The target is the bacterial sulfate/thiosulfate import ATP-binding protein CysA.

Target sequence: MKELRITGATVRFGDKTVLDNFSLALPLEGITALSAPSGSGKTTLMRVIAGLQSGESGTVDGPAPRDIAVLFQEDRLLPWRTVEEHITDVLPPKRRQEADRWLALAELTGEEKSFPSALSGGMCRRLALARTLALGRALYLLDEPFNGVDPPRIGRMLSRIREQGVPVLLASHDRQVLDLADRVIVLDGPPLRVVP

Starting antibody Fv, with heavy (HC) and light (LC) chains each numbered sequentially: VH: QVQLVQSGAEVKKPGSSVKVSCKASGGIRDDYAVHWVRQAPGQGLEWMGGIIMISGTADYNQRFKGRVTITADESTSTAYMELSSLRSEDTAVYYCARPGLLFYGGGGFEYWGQGTLVTVSS VL: DIVMTQTPLSLSVTPGQPASISCRSSQSLLDVNGNSALHWYLQKPGQSPQLLIYFASNRASGVPDRFSGSGSGTDFTLKISRVEAEDVGVYYCMQLRTLPLTFGQGTKLEIK

Predicted complex (target, then binder):
Amino acid sequence: MKELRITGATVRFGDKTVLDNFSLALPLEGITALSAPSGSGKTTLMRVIAGLQSGESGTVDGPAPRDIAVLFQEDRLLPWRTVEEHITDVLPPKRRQEADRWLALAELTGEEKSFPSALSGGMCRRLALARTLALGRALYLLDEPFNGVDPPRIGRMLSRIREQGVPVLLASHDRQVLDLADRVIVLDGPPLRVVP
Amino acid sequence: QVQLVQSGAEVKKPGSSVKVSCKASGGIRDDYAVHWVRQAPGQGLEWMGGIIMISGTADYNQRFKGRVTITADESTSTAYMELSSLRSEDTAVYYCARPGLLFYGGGGFEYWGQGTLVTVSS
Amino acid sequence: DIVMTQTPLSLSVTPGQPASISCRSSQSLLDVNGNSALHWYLQKPGQSPQLLIYFASNRASGVPDRFSGSGSGTDFTLKISRVEAEDVGVYYCMQLRTLPLTFGQGTKLEIK
Repeated sequence: MKELRITGATVRFGDKTVLDNFSLALPLEGITALSAPSGSGKTTLMRVIAGLQSGESGTVDGPAPRDIAVLFQEDRLLPWRTVEEHITDVLPPKRRQEADRWLALAELTGEEKSFPSALSGGMCRRLALARTLALGRALYLLDEPFNGVDPPRIGRMLSRIREQGVPVLLASHDRQVLDLADRVIVLDGPPLRVVP
Repeated sequence: QVQLVQSGAEVKKPGSSVKVSCKASGGIRDDYAVHWVRQAPGQGLEWMGGIIMISGTADYNQRFKGRVTITADESTSTAYMELSSLRSEDTAVYYCARPGLLFYGGGGFEYWGQGTLVTVSS
Repeated sequence: DIVMTQTPLSLSVTPGQPASISCRSSQSLLDVNGNSALHWYLQKPGQSPQLLIYFASNRASGVPDRFSGSGSGTDFTLKISRVEAEDVGVYYCMQLRTLPLTFGQGTKLEIK
């Protein structure tokens, strides 16, 4: 079984230490949830895993950064692109037909020609999530992926995400998301630490 | 470390074309938008256009309509900007830039190339 | 096209003093979530631009906390709480709401 392993990671910003010789191992299978307060260092950890943040020391043993898809806390939608275009923009031309599948996963069927300005906040979040999933990478890092999403949709979408068979590491405060995850890691900080 | 490395400076005659390359190196994937921004001497920044590497979808500033072509070679992580029918007013530093890992221009341009000076002189 | 207007166009500041730069857009930059597609860059002398602030108020990675952004819709402000010598350069706002993407004219910050 493959693992994601962070060993001895240290990250400082000025005199503020966010990761201090931080180590964590977690399985690269199913859905792993991080439960962590704002400002604890969870975003810095996710950026280290994704290769977007270098540290003073430590290693990450897992999928290469190029094989990771990241959903940030912001939706980062392009106002001049339709819903469908957000998906086809991340697909090679030969795979454009997959767009309907990803929109269906996110329960956006029928919105293909809509622009983000016509969407609710929850719909924007679901579009951003669908776009990330469409990248088809070896690991998904998802920061608050269901913020603003209706609870019944969360259950259905998580089930469909699990069916993709790709490991997920997500951060969430939502009790339903934490309950449906395969495992939960409680974190606190800074500096970031695992809470037994 | 992510780097965007551009091709070298060029001197061109009016009426000719220039093609500038922008290659990504480091750990960041090439599935993202690459944007082209120019800066004439002593002037501000002007967006020229952008391309999404994986899909090949490009958008252009209409100000350059018919003169700019942006292409991508995903296999080499390289984007290209070609500007044709050059005029002296096209003398500028041409930058490539891209958003962070998530790509498509949504979160500001986190990475910039070193710039390519193109001088158009008679 | 959305016009981005910066004021002042030039600013001379004593080290350790605050600085404030205004950026105004000709149209609202709000999205449906209340985020404004407004980004700030610093171009230091002889360098490429660098991202400082994204979505009006979020500091980019590695940007000191003396930099802050505020505002929403059409009126935005970049503040430097205590100007340091390395803050010299030209500051640009950019909108990412509508094509074509447009920049403000720039604000040159100098040390007295």

All structures and binding outcomes described here are computed, not measured.

In step 1, HC R29S + LC L99V is expected to lower affinity for the target. HC Arg29 in CDR-H1 hydrogen-bonds to the backbone of target Arg66 and lies against target Arg137, whereas serine only hydrogen-bonds to the latter. LC Val99 in CDR-L3 still touches target Trp80. Either shortened side chain could be responsible, and the starting design remains the template.

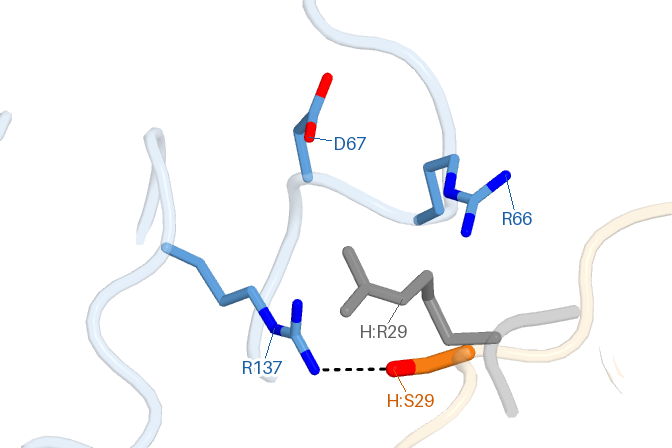
HC R29S near target Arg66, Asp67 and Arg137, with the old side chain gray, the new one orange and target residues blue. Throughout, dashed lines are the polar contacts of just the one model drawn; the text counts only contacts that most of the models share.

Step 2, HC R29Y + HC D31L, is predicted to be neutral for binding. The pose shifts, and HC Tyr29 rests against target Leu52. Also in CDR-H1, replacing HC Asp31 removes a salt bridge to target Arg137 and contact with target Leu135. Relief of the repulsion between HC Arg29 and target Arg137 may offset these losses. The template is unchanged.

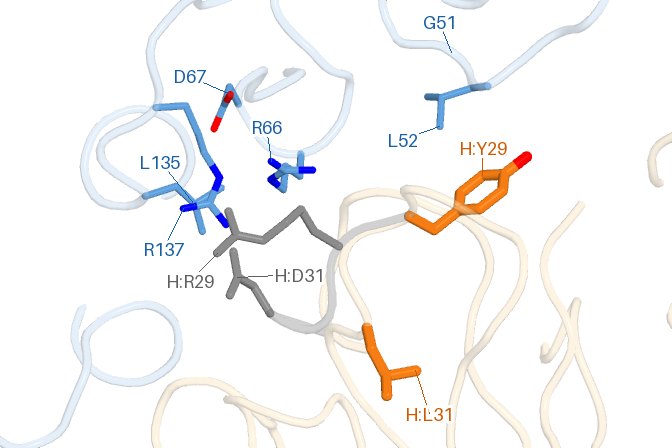
HC R29Y + HC D31L with target Leu52, Arg66, Leu135 and Arg137.

With HC R29S + HC L102I in step 3, predicted affinity stays flat, and neither change is kept. HC Ser29 only grazes the target. In CDR-H3, HC Ile102 loses the leucine's contact with target Phe72, but HC Leu101 takes it up. Tolerance of the serine here suggests that LC L99V is the costlier change in step 1.

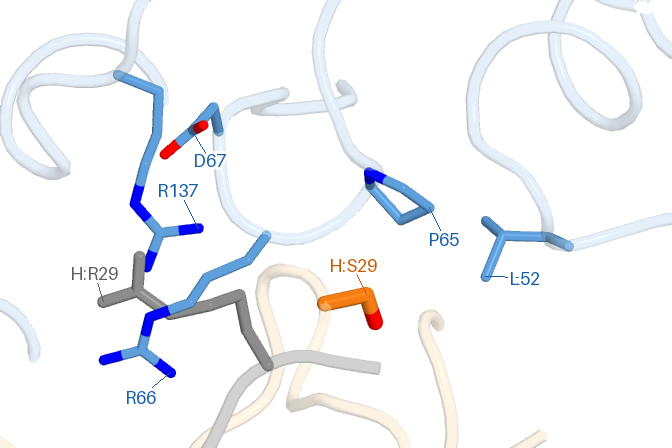
HC R29S with target Pro65, Arg66 and Arg137.

In step 4, HC G105A is expected to leave affinity intact. The CDR-H3 glycine has no stable contact, while alanine reaches target Arg76. A methyl group against this charged residue apparently adds little, so the template keeps glycine.

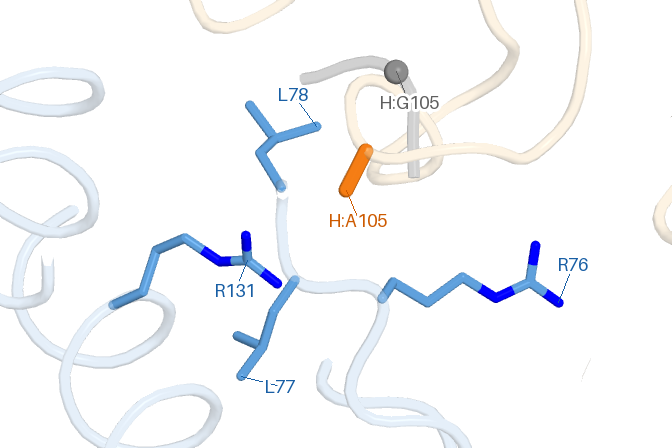
HC G105A with target Arg76, Leu77, Leu78 and Arg131.

Step 5, HC I54L + LC L101Y, is predicted to be strongly unfavorable for binding and is discarded. In the template, HC Ile54 in CDR-H2 sits against target Val90, Leu91 and Pro92, and LC Leu101 in CDR-L3 meets target Trp80. The variant cannot be placed reliably, so its contacts offer no explanation. Altered branching or added bulk may disrupt these nonpolar patches.

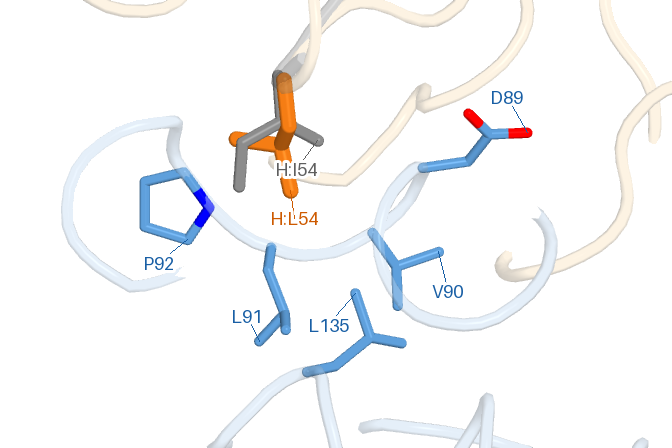
HC I54L with target Val90, Leu91 and Pro92.

With HC D59T + LC F55N in step 6, predicted affinity is about level, and the template stands. HC Asp59 in CDR-H2 only brushes target Trp80 and Arg81, while LC Phe55 in CDR-L2 lies against target Glu74 and Arg76. Neither replacement holds a contact, although HC Leu101 gains one with target Phe72. The CDR-L2 ring thus seems dispensable here.

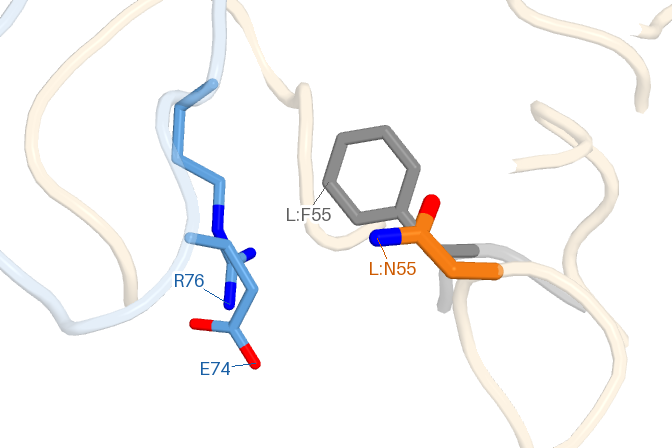
LC F55N with target Glu74 and Arg76.

In step 7, HC Y104F + LC N35D is expected to raise affinity, and the pair enters the template. Without its hydroxyl, the CDR-H3 ring stays against target Val90 and Arg131 and exchanges target Leu78 for Leu135. In CDR-L1, LC Asp35 forms a salt bridge with target Arg76, where asparagine has no lasting contact. Both a less polar ring and a complementary charge are plausible contributors.

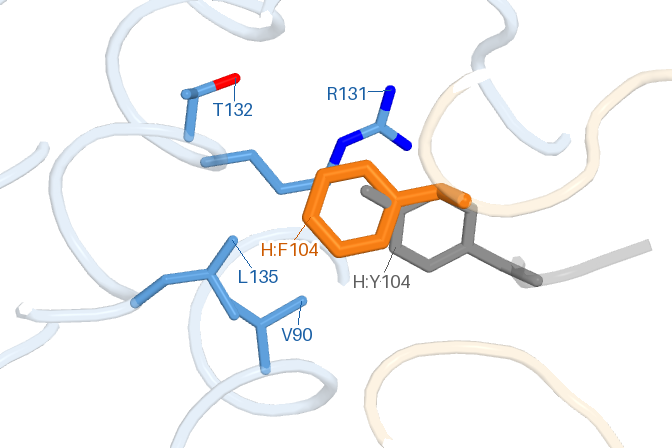
HC Y104F with target Val90, Arg131 and Leu135, the old binder overlaid on the new pose.

The predicted effect of step 8, HC T57H + HC D59G, is unfavorable, and both CDR-H2 changes are dropped. HC His57 turns a marginal contact with target Arg81 into packing and a hydrogen bond, while HC Gly59 loses the aspartate's faint contacts. Since threonine is tolerated at HC position 59, charge loss alone is an unlikely cause. Glycine's flexibility or histidine's bulk may be the problem.

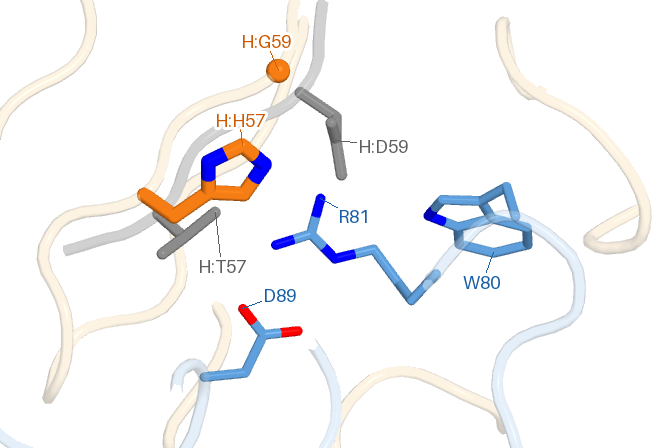
HC T57H + HC D59G with target Trp80, Arg81 and Asp89.

With LC L101R in step 9, predicted affinity goes down, so the template retains leucine. Arginine still meets target Trp80, but nearby LC Leu96 loses its hold on that ring. A long, charged side chain probably fits poorly in the CDR-L3 leucine cluster around the tryptophan.

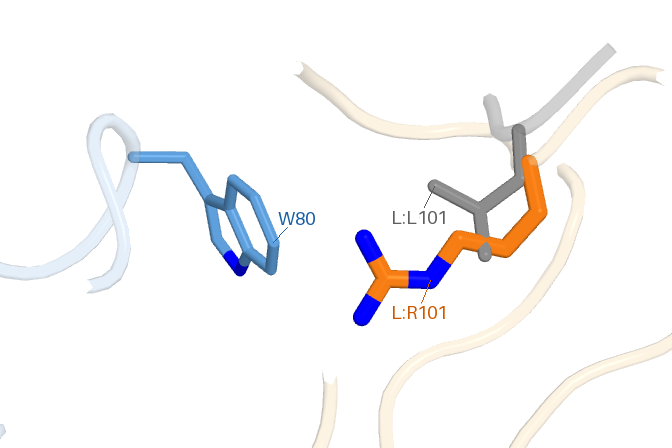
LC L101R with target Trp80.

In step 10, HC I28L + LC L99F is expected to lower affinity and is not retained. HC position 28 in CDR-H1 goes from no stable contact to a glancing one with target Arg66, and LC Phe99 stays on target Trp80. HC Arg29 gains target Pro65, but HC Leu101 loses target Leu52 and HC Phe104 loses target Val90. Together with step 1, this hints that leucine best fits LC position 99, though neither step isolates it.

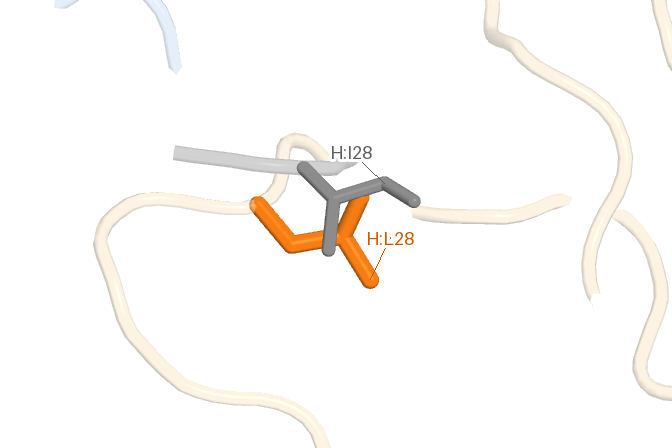
HC I28L, with no target residue near enough to be shown.

Step 11, LC V32I + LC D35S, is predicted to be neutral, leaving the template as it is. In CDR-L1, LC Val32 touches target Pro116, Ser117 and Cys124, of which isoleucine keeps only the cysteine. LC Ser35 gives up the salt bridge to target Arg76, while HC Asp59 gains one to target Arg81. The lost bridge may therefore be either compensated or of modest value.

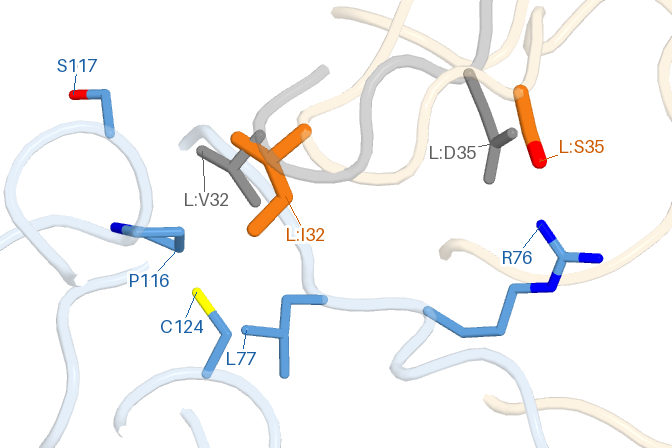
LC V32I + LC D35S with target Arg76, Pro116, Ser117 and Cys124.

With HC G106D in step 12, predicted affinity goes up, and the change joins the template. Where the CDR-H3 glycine scarcely reaches target Arg76, aspartate lies against it and forms a salt bridge. Charge pairing probably explains the gain, although other contacts also shift. HC Asp59 pairs with target Arg81, HC Leu101 gains target Phe72, and HC Phe104 moves from target Val90 to Trp80, which LC Leu96 releases.

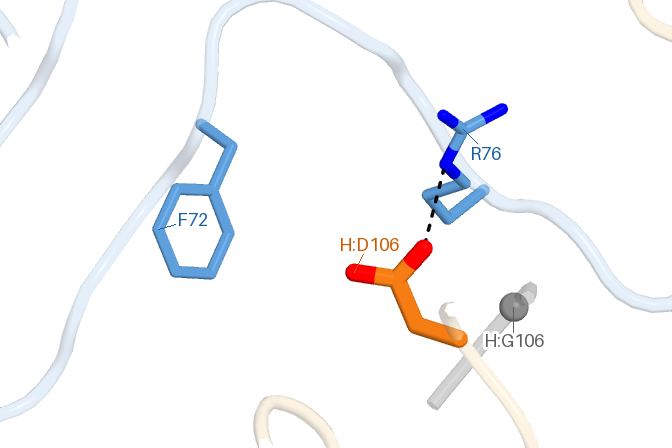
HC G106D with target Phe72 and Arg76.

In step 13, HC L102I + LC N33D is expected to raise affinity, and both changes are carried forward. LC Asn33 in CDR-L1 only skims the target loop from Glu74 to Arg76. Aspartate settles against it, hydrogen-bonding to the backbone of target Asp75 and Arg76 and forming a salt bridge with the arginine, despite the like charge nearby. HC Ile102 loses contact with target Phe72 and Arg76. Elsewhere, HC Asp31 leaves target Leu135, while HC Ile28 gains target Gly51, Pro65 and a backbone hydrogen bond with target Arg66. The contacts point toward the aspartate, but its effect is not tested alone.

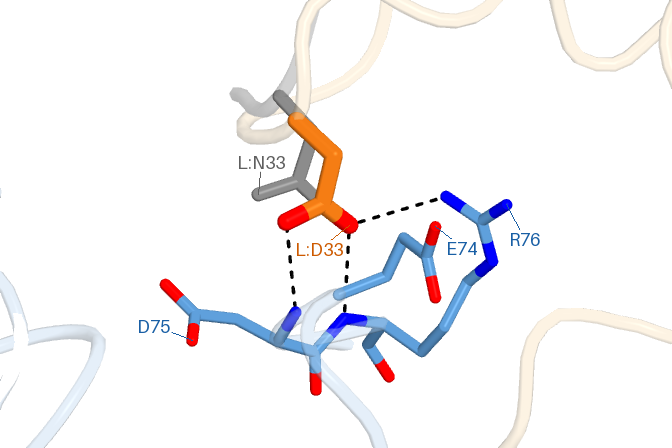
LC N33D with target Glu74, Asp75 and Arg76.

The predicted effect of step 14, HC D30S + HC D106E, is neutral, and neither change is adopted. Replacing HC Asp30 in CDR-H1 removes a salt bridge to target Arg137, but HC Asp31 takes it over, which may cancel the loss. In this template HC Asp106 only grazes target Arg47, so it may have little to lose. Glutamate instead touches target Leu78.

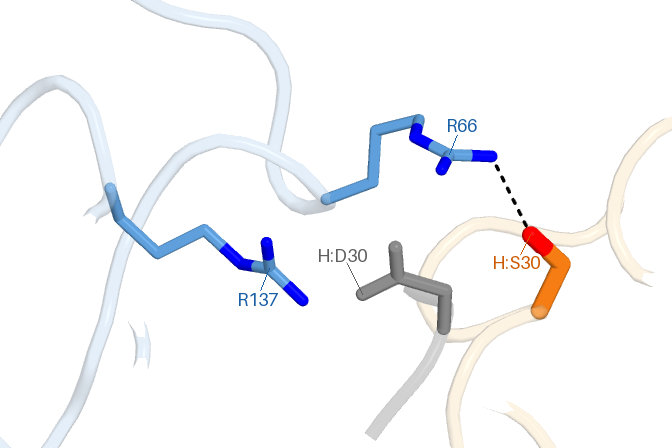
HC D30S with target Arg66 and Arg137.

With HC F104T + LC D31E in step 15, predicted affinity goes down, and the template is kept. LC Asp31 in CDR-L1 forms a salt bridge with target Arg76, whereas the longer glutamate merely brushes target Leu77 and Pro79. HC Phe104 has no stable contact in this template, and threonine makes only faint ones. HC Ile28 and HC Arg29 also lose some packing, so the cost could reflect the missing bridge, a wider rearrangement or both.

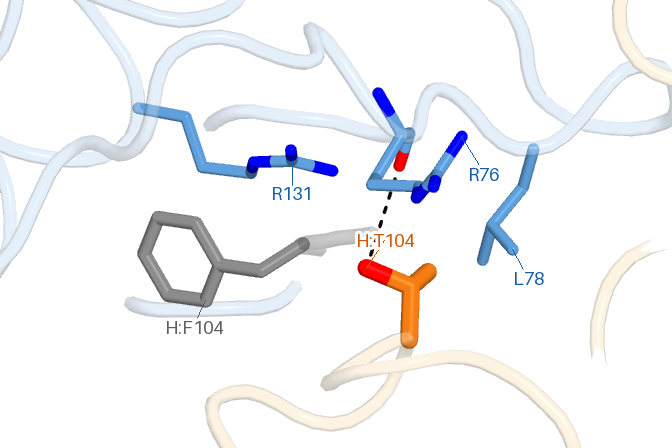
HC F104T with target Arg76, Leu78 and Arg131, the old binder overlaid on the new pose.

The best design is the template from step 13, carrying HC L102I + HC Y104F + HC G106D + LC N33D + LC N35D. It is predicted to bind far better than the starting design, and its interface is modelled with confidence.

Final sequence: VH: QVQLVQSGAEVKKPGSSVKVSCKASGGIRDDYAVHWVRQAPGQGLEWMGGIIMISGTADYNQRFKGRVTITADESTSTAYMELSSLRSEDTAVYYCARPGLIFFGDGGFEYWGQGTLVTVSS VL: DIVMTQTPLSLSVTPGQPASISCRSSQSLLDVDGDSALHWYLQKPGQSPQLLIYFASNRASGVPDRFSGSGSGTDFTLKISRVEAEDVGVYYCMQLRTLPLTFGQGTKLEIK

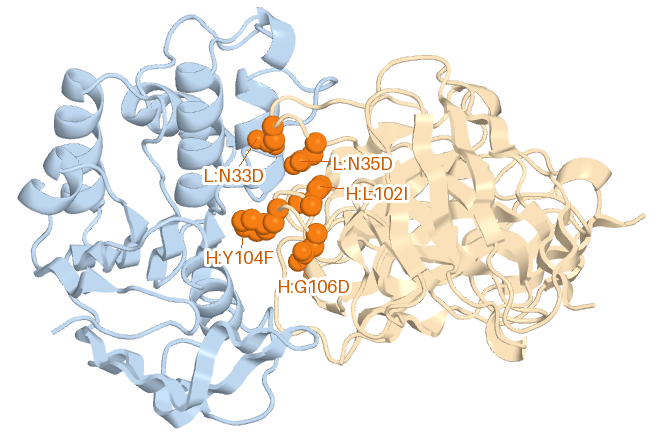
The final complex, with the target pale blue, the binder pale orange and side chains that differ from the start as orange spheres.

Overall, the predictions favor aspartates near target Arg76, and every improving step adds one. In the final model, LC Asp31, LC Asp33 and LC Asp35 all form salt bridges with this arginine, although LC Asp35 appears replaceable. HC Asp106 is the only gain shown in isolation, but its own bridge does not persist. HC Asp30 and HC Asp59 extend the charge pairing to target Arg137 and Arg81, respectively.

Around these charges, the predictions favor closely fitting nonpolar side chains: HC Ile54 on target Val90 to Pro92, HC Leu101 on target Leu52 and Phe72, HC Phe103 on target Val90 and Arg131, and LC Leu99 on target Trp80. HC Ile28, HC Arg29 and HC Ser55 add hydrogen bonds to the target backbone, though HC position 29 accepts other residues in the starting template. The predictions disfavor arginine at LC position 101. On the weaker evidence of paired changes, they also argue against reshaping HC Ile54, resizing LC Leu99 or LC Leu101, combining histidine at HC position 57 with glycine at 59, and lengthening LC Asp31 while removing the ring at HC position 104.